Q: The target is the iron complex transport system ATP-binding protein from Balneolaceae.

Target sequence: MDNRDQQPPVLQFHDVTAYRNDTKVMDQFSMTINPREHTAIVGPNGSGKSTFIQLLTHQLHPLAPEGDTPPIRVFGKDRWIVSELRKRIGIISSDLESEIRHNLNHGRLSGSEVVLTGFFSSMQLFGHHRITDAMKHKASRTLASIDAAHLKDRRFNRMSAGEARRVLIARALVTSPEVLVLDEPTTALDLVARERCLQHIRNIARQGTTVLIVTHHLEEVFPEVTNVILLKEGRAAFSGPKKEVLTSDKLSSVYDHPLELYFRNGTPRIELDIS

Starting minibinder: RKEEYKEMYKKYEEELSEIENYVKENVKISEEELEFFIKEVKEIAVDFFYNFGVPHIILKKFKEAKVKSKEDLLKFLEKAYKLMDELYKKKINR

Predicted structure:
Amino acid sequence: MDNRDQQPPVLQFHDVTAYRNDTKVMDQFSMTINPREHTAIVGPNGSGKSTFIQLLTHQLHPLAPEGDTPPIRVFGKDRWIVSELRKRIGIISSDLESEIRHNLNHGRLSGSEVVLTGFFSSMQLFGHHRITDAMKHKASRTLASIDAAHLKDRRFNRMSAGEARRVLIARALVTSPEVLVLDEPTTALDLVARERCLQHIRNIARQGTTVLIVTHHLEEVFPEVTNVILLKEGRAAFSGPKKEVLTSDKLSSVYDHPLELYFRNGTPRIELDIS
Amino acid sequence: RKEEYKEMYKKYEEELSEIENYVKENVKISEEELEFFIKEVKEIAVDFFYNFGVPHIILKKFKEAKVKSKEDLLKFLEKAYKLMDELYKKKINR
Repeated sequence: MDNRDQQPPVLQFHDVTAYRNDTKVMDQFSMTINPREHTAIVGPNGSGKSTFIQLLTHQLHPLAPEGDTPPIRVFGKDRWIVSELRKRIGIISSDLESEIRHNLNHGRLSGSEVVLTGFFSSMQLFGHHRITDAMKHKASRTLASIDAAHLKDRRFNRMSAGEARRVLIARALVTSPEVLVLDEPTTALDLVARERCLQHIRNIARQGTTVLIVTHHLEEVFPEVTNVILLKEGRAAFSGPKKEVLTSDKLSSVYDHPLELYFRNGTPRIELDIS
Repeated sequence: RKEEYKEMYKKYEEELSEIENYVKENVKISEEELEFFIKEVKEIAVDFFYNFGVPHIILKKFKEAKVKSKEDLLKFLEKAYKLMDELYKKKINR
């Protein structure tokens, strides 16, 4: 059946196996994400969350498949020049804020300059980077879109955690990506800053950007997320619609501990069942 | 698929050559900028090699190559270009 109106999946992983050194870190992992299918990849530490991001960014490469099916397709293509891919997928890793703050040059970059690094997939602006007026204008508009225009001239090392996080989200958005990938985006934020950050992420999702959250905190699974993948030992242990996948039994299986799932204001939460 | 390999080769070669030219033309490059170039050059080269079918054991050797100086980086690039050309010719001619 030829369905020319149907867009290809944003991401397709097919039996992906990967090693870091001699350790298997991804084990026949499969998933498919369609456009605007806002998805949460949830699992305990060590389950493969960071490995997933490294595979997506080509920092780690999967083993050759036994068959003819490519292990990874992005936007329907199995071969990507990584610099072109980085323009279409915005990524915030869990260590990004710390890495930028600890690099003296990044710590002294203004909010605008941090956002501009998003055009080059870099932690700094170097002399070989050509910064056009169009890029400067785009960085300004992107900061404004996430209520961070006032941070454009502020040094990154002088920002609160919440302010820094908004600037990092703007950095990930500056290329107008089709997909935004967020690795534990509210970590280390106080209550108010966390809610503000989540509201910005929800607005991005509502405006048509496909959002993928990679997390071990169920609180980050915001209402617009409709698809969930539970990750265990480098495998997609369960995947599907949020209501079918987020259950106490399945979460207990993945975390190897009795857990009770409940919802507060449309957001899932878990309690340990210690008897 | 032959057209995809041609476009990939051209783009990867352009990205590496931009870094190479900048490194050759600039008398002073900060230690931080050099470390960034080393990381970027390795990532670009390894990604090319992967896309052109190089076994993972060889990819690991390129990832782990000790490159610390400007001279080391230029030697790494020379080696990378040679392998890239060989791989490209195999894909286009077969």

All structures and binding effects discussed here are predicted, not measured.

The first step changes the binder's E to Y at position 32 and D to F at position 47. What happens?

A: Binder E32 grazes target N103 and F126, while D47 hydrogen-bonds to target H58 and H61. Predicted affinity holds level, so the start remains the reference, the best design so far. Y32 rests on target L104, and F47 on target H58, W80 and V82, perhaps offsetting the lost bonds.

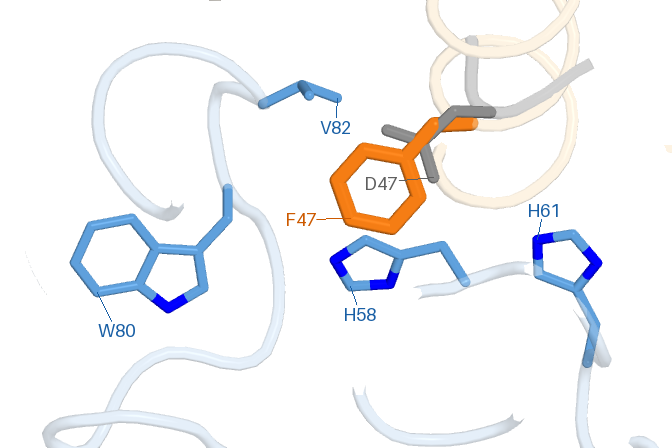
D to F at position 47, with the old side chain gray, the new one orange, and target H58, H61, W80 and V82 blue. Each close-up shows one of several predicted models, with close polar atoms joined by dashes; the discussion ignores those that don't recur across predictions.

Q: What about E to S at position 7, E to Y at position 32 and D to T at position 47?

A: Binder E7 brushes target I81; the other two start as before. Again, predicted affinity hardly moves. S7 makes no lasting contact, and Y32 meets target L104. T47 hydrogen-bonds to target H61 and leans on V82, plausibly covering part of aspartate's role.

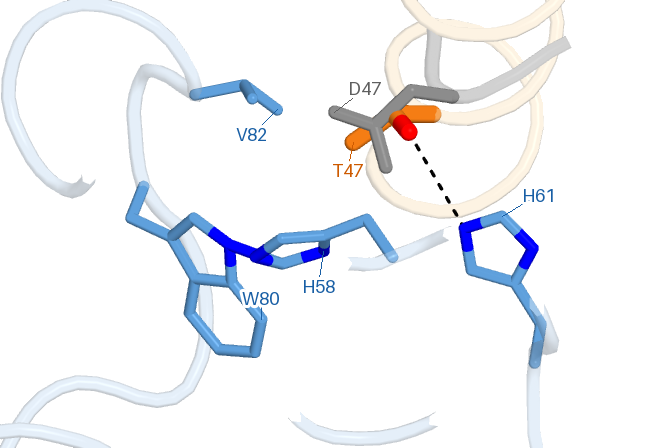
D to T at position 47, beside target H58, H61, W80 and V82.

Q: And R to S at position 1 with F to L at position 37?

A: Binder R1 sits near the similarly charged target R79, and F37 lies against target H128. The pair leaves predicted affinity about the same. S1 has no stable contact. L37 still reaches target H128, suggesting that contact needs no ring.

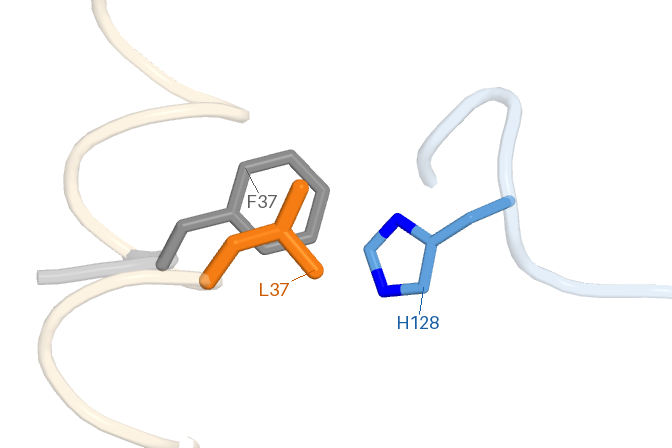
F to L at position 37, beside target H128.

Q: What does K to L at position 63 do?

A: Binder K63, in helix 3, only skims target Q59 and H61. Predicted affinity falls sharply, and the binder cannot be placed reliably. Such light contacts don't explain the loss.

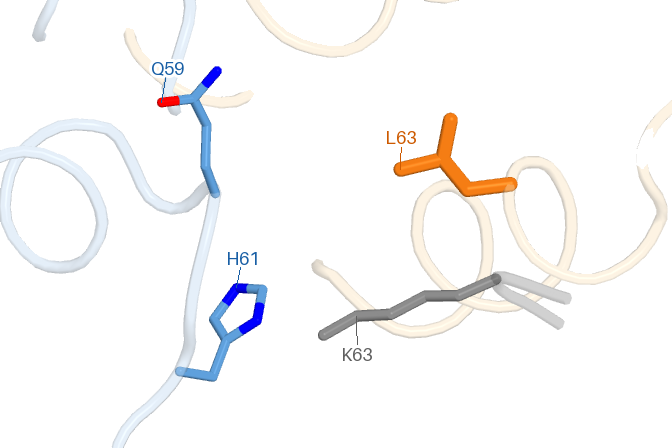
K to L at position 63, overlaid on the earlier pose near target Q59 and H61.

Q: How about F to L at position 37 with H to L at position 56?

A: Binder F37 touches target H128; H56 hydrogen-bonds to the backbone of target H61 and P62 and rests against L63. There is a steep fall in predicted affinity, with no dependable binding arrangement. Since L37 is tolerated in another combination, the likelier cause is L56, whose side chain cannot make those bonds.

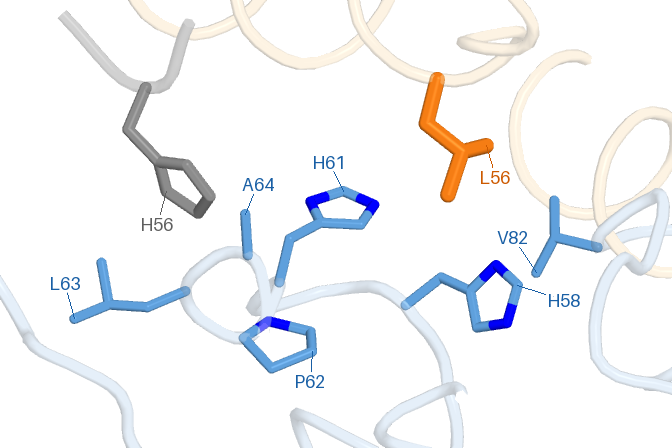
H to L at position 56, overlaid on the earlier pose near target H61, P62 and L63.

Q: What comes of R to F at position 1 and Y to M at position 12?

A: Binder R1 neighbors target R79, while Y12 touches target I81 and hydrogen-bonds to the W80 backbone. Predicted affinity stays roughly level. F1 finds no steady partner; M12 still covers target I81, which may be enough here.

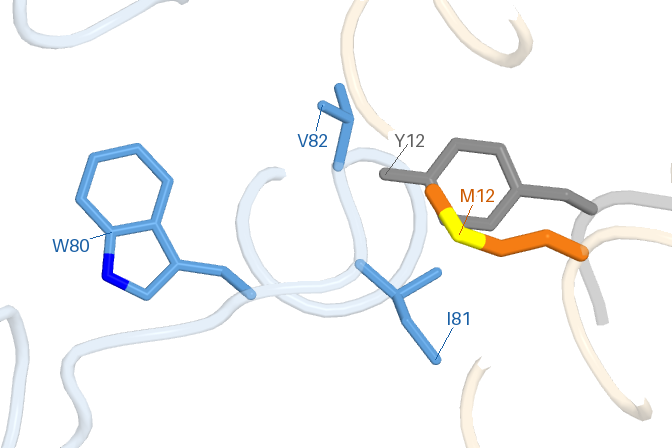
Y to M at position 12, beside target W80, I81 and V82.

Q: And M to K at position 8 with F to D at position 36?

A: Binder M8 lies against target R79 and I81, and F36 against target S122, F126 and H128. Predicted affinity falls a long way, and the placement is uncertain. Both changes put charge where a nonpolar side chain packs, so either could be responsible.

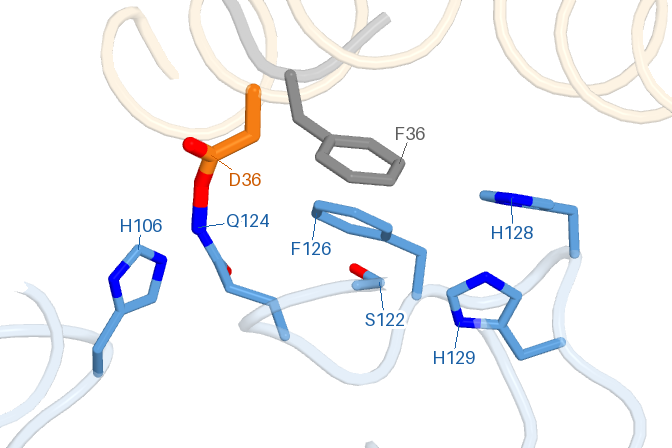
F to D at position 36, near target S122, F126 and H128.

Q: What about Y to F at position 22?

A: Binder Y22, in helix 1, leans on target H128. Predicted affinity rises, making this the reference. F22 contacts target G127 and H128, and binder F36 gains target L104. Losing the hydroxyl may let the surfaces settle together more closely.

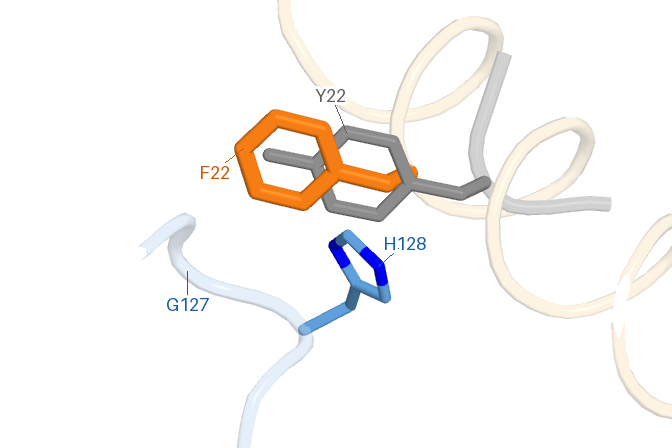
Y to F at position 22, beside target G127 and H128.

Q: And E to M at position 15, F to Y at position 22 and F to L at position 37?

A: Binder E15 hydrogen-bonds to target S83, F22 touches target G127 and H128, and F37 now meets target F126. With predicted affinity essentially unchanged, the reference stays. M15 only grazes target I81 and S83, L37 meets target H128, and Y22 bonds to that histidine's backbone, so gains and losses may cancel.

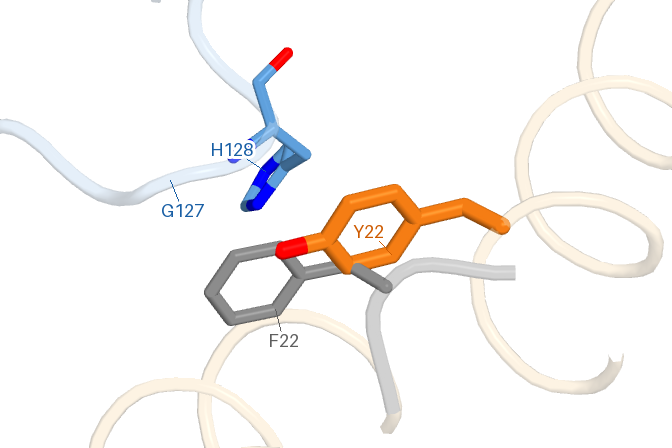
F to Y at position 22, beside target G127 and H128.

Q: What follows from E to D at position 32 and I to S at position 57?

A: Binder E32 skims target N103 through H106; I57 has no regular target partner. The pair brings a rise in predicted affinity and is carried forward. D32 brushes target H102, N103 and H106, while S57 stays uninvolved. Binder F36 gains target M123, and K39 forms a salt bridge with target E99. The benefit may be indirect, and neither change can be credited alone.

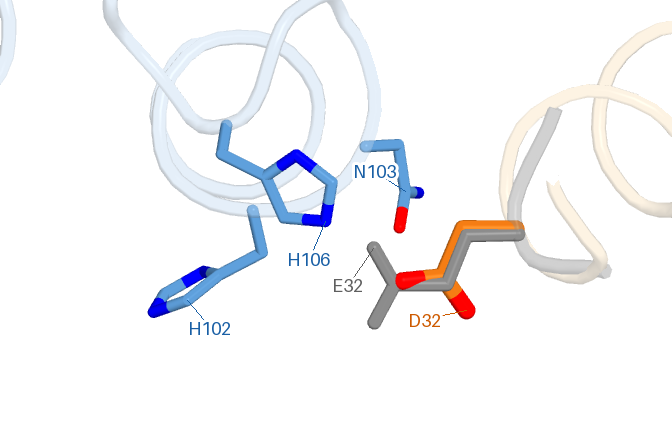
E to D at position 32 near target H102, N103 and H106, with the old binder overlaid on the new pose.

Q: How about E to P at position 7 and E to F at position 15?

A: Binder E7 grazes target I81, and E15 bonds to target S83. Predicted affinity falls steeply. P7 still brushes I81, while F15 lies on target S121 and S122. Proline may disrupt helix 1, or the rigid ring may fit poorly.

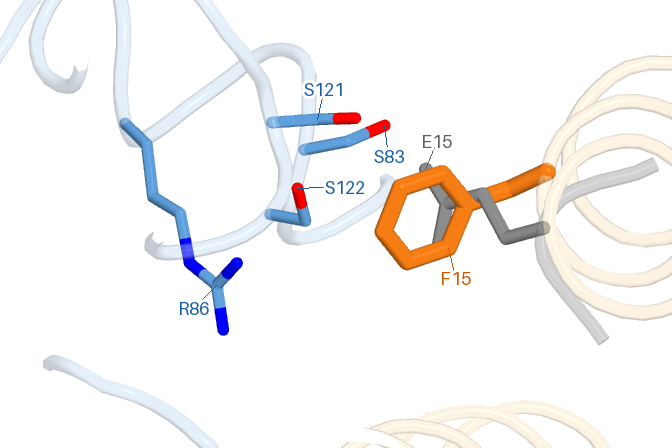
E to F at position 15, beside target S83, R86, S121 and S122.

Q: And E to Q at positions 18 and 64?

A: Binder E18 rests on target H128, and E64 skims target N21. Here predicted affinity falls. Neither glutamine holds a contact, and binder F36 loses target L104 and M123. One or both negative charges may help orient the binder.

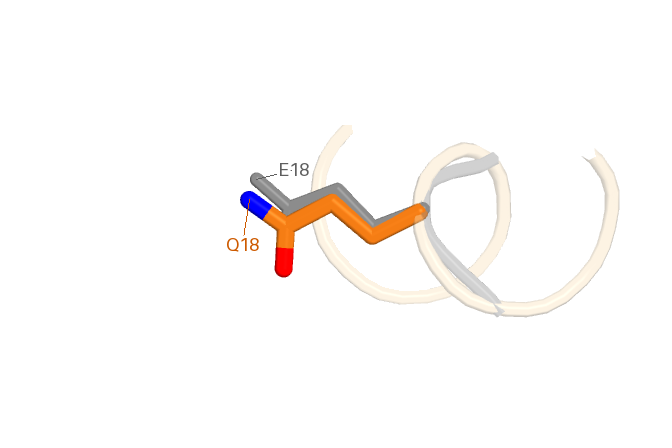
E to Q at position 18, with the old binder overlaid on the new pose and no target residue close enough to draw.

Q: What about Y to F at position 12 and F to R at position 22?

A: Binder Y12 touches target I81 and now bonds to the V82 backbone; F22 lies on target F126. A large fall in predicted affinity follows. F12 keeps the packing but loses the bond. R22 meets target H128 and approaches R130, where positive charges probably repel. Either change could contribute.

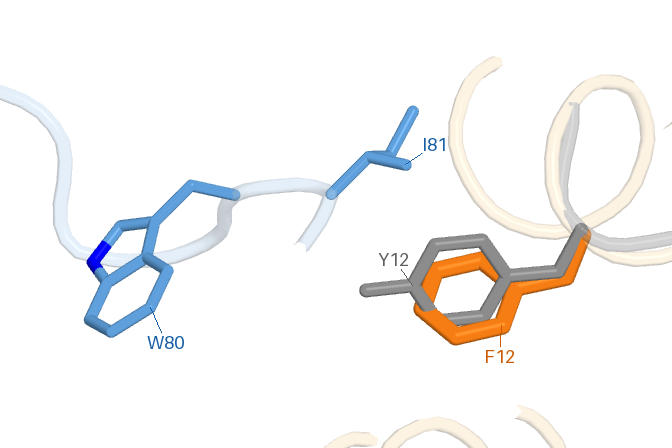
Y to F at position 12 near target W80 and I81, with the old binder overlaid on the new pose.

Q: And E to F at position 4 with D to K at position 85?

A: Binder E4 scarcely reaches target R79, and D85, in helix 4, has no stable target contact. Predicted affinity rises, giving a new reference. F4 spreads across target R79, W80 and I81, while K85 remains uninvolved. The ring's added packing is the likelier cause, though this step doesn't separate them.

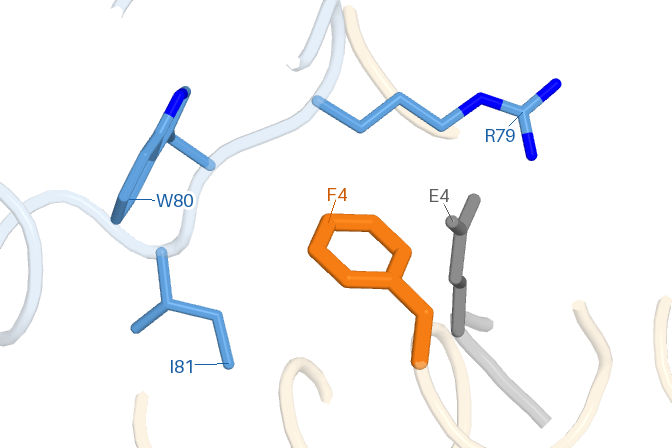
E to F at position 4, beside target R79, W80 and I81.

Q: What of E to M at position 15, F to Y at position 22 and E to K at position 35?

A: Binder E15 bonds to target S83 and S121, F22 touches target F126, and E35 has no steady partner. Predicted affinity rises, and all three enter the reference. M15 rests on target V82, Y22 keeps F126, and K35 makes no lasting contact. Binder Y12 adds packing against target V82, and F37 against target L104. Broader nonpolar contact may explain it, but M15 and Y22 bring no gain in the earlier combination, so context seems important.

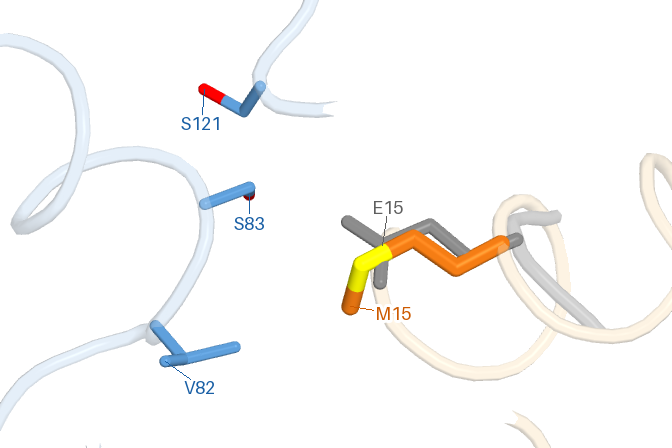
E to M at position 15, beside target V82, S83 and S121.

Q: What does E to D at position 7 do?

A: Binder E7 now leans on target I81. Predicted affinity is about the same, so the reference stands. D7 keeps that contact, suggesting either length suffices.

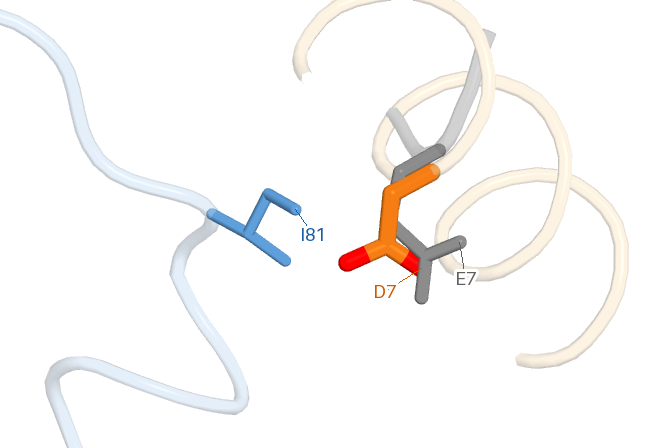
E to D at position 7, beside target I81.

Q: And F to E at position 4 with I to V at position 19?

A: Binder F4 covers target R79, W80 and I81, while I19 grazes target F126. Predicted affinity falls sharply, and the binder shifts. E4 hardly reaches R79, V19 loses contact, and binder Y12 lets go of target V82. This fits an important role for F4, although V19 may contribute.

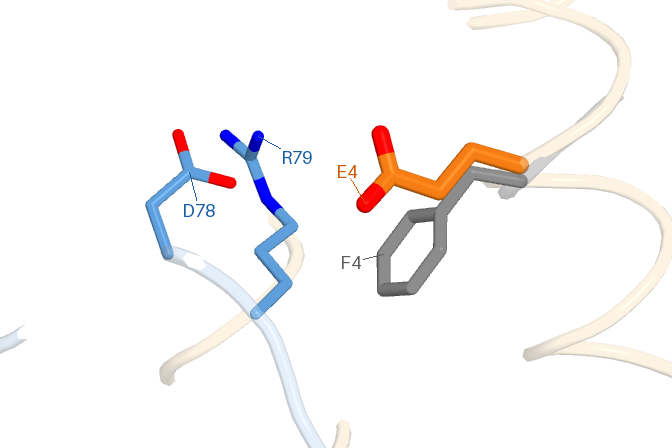
F to E at position 4 near target D78 and R79, with the old binder overlaid on the new pose.

Q: Which design is best overall?

A: The one carrying F4, M15, D32, K35, S57 and K85, with position 22 back to Y. Its predicted affinity is far above the start's, and its interface is confidently modelled.

Final sequence: RKEFYKEMYKKYEEMLSEIENYVKENVKISEDELKFFIKEVKEIAVDFFYNFGVPHSILKKFKEAKVKSKEDLLKFLEKAYKLMKELYKKKINR

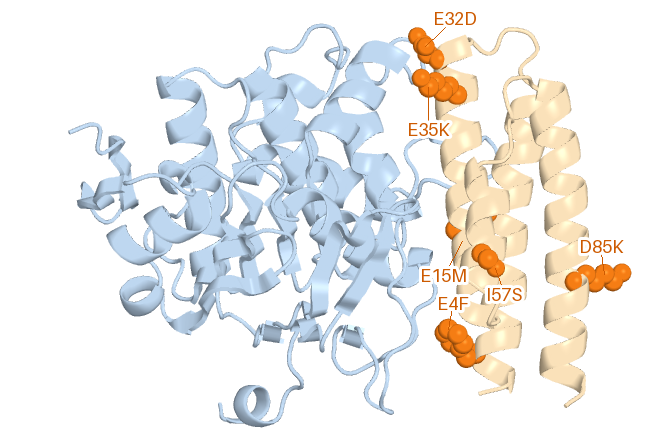
The final complex, with the target pale blue, the binder pale orange and side chains that differ from the start as orange spheres.

Q: What does this target want from a binder?

A: The predictions favor aromatic or nonpolar side chains on two patches: binder F4, M8, Y12 and M15 along target R79 to V82, and binder Y22, F36 and F37 around target L104, M123 and F126. Position 22 accepts F or Y. They also favor keeping hydrogen-bonding groups: binder E18 for target H128, H56 for the target P62 backbone, and the more replaceable D47 for target H58 and H61.

They disfavor leucine at binder position 63. With less certainty, because these changes come in pairs, they also disfavor charge at positions 4, 8, 22 and 36, leucine at 56, proline at 7, phenylalanine at 15, and neutralizing E18 and E64.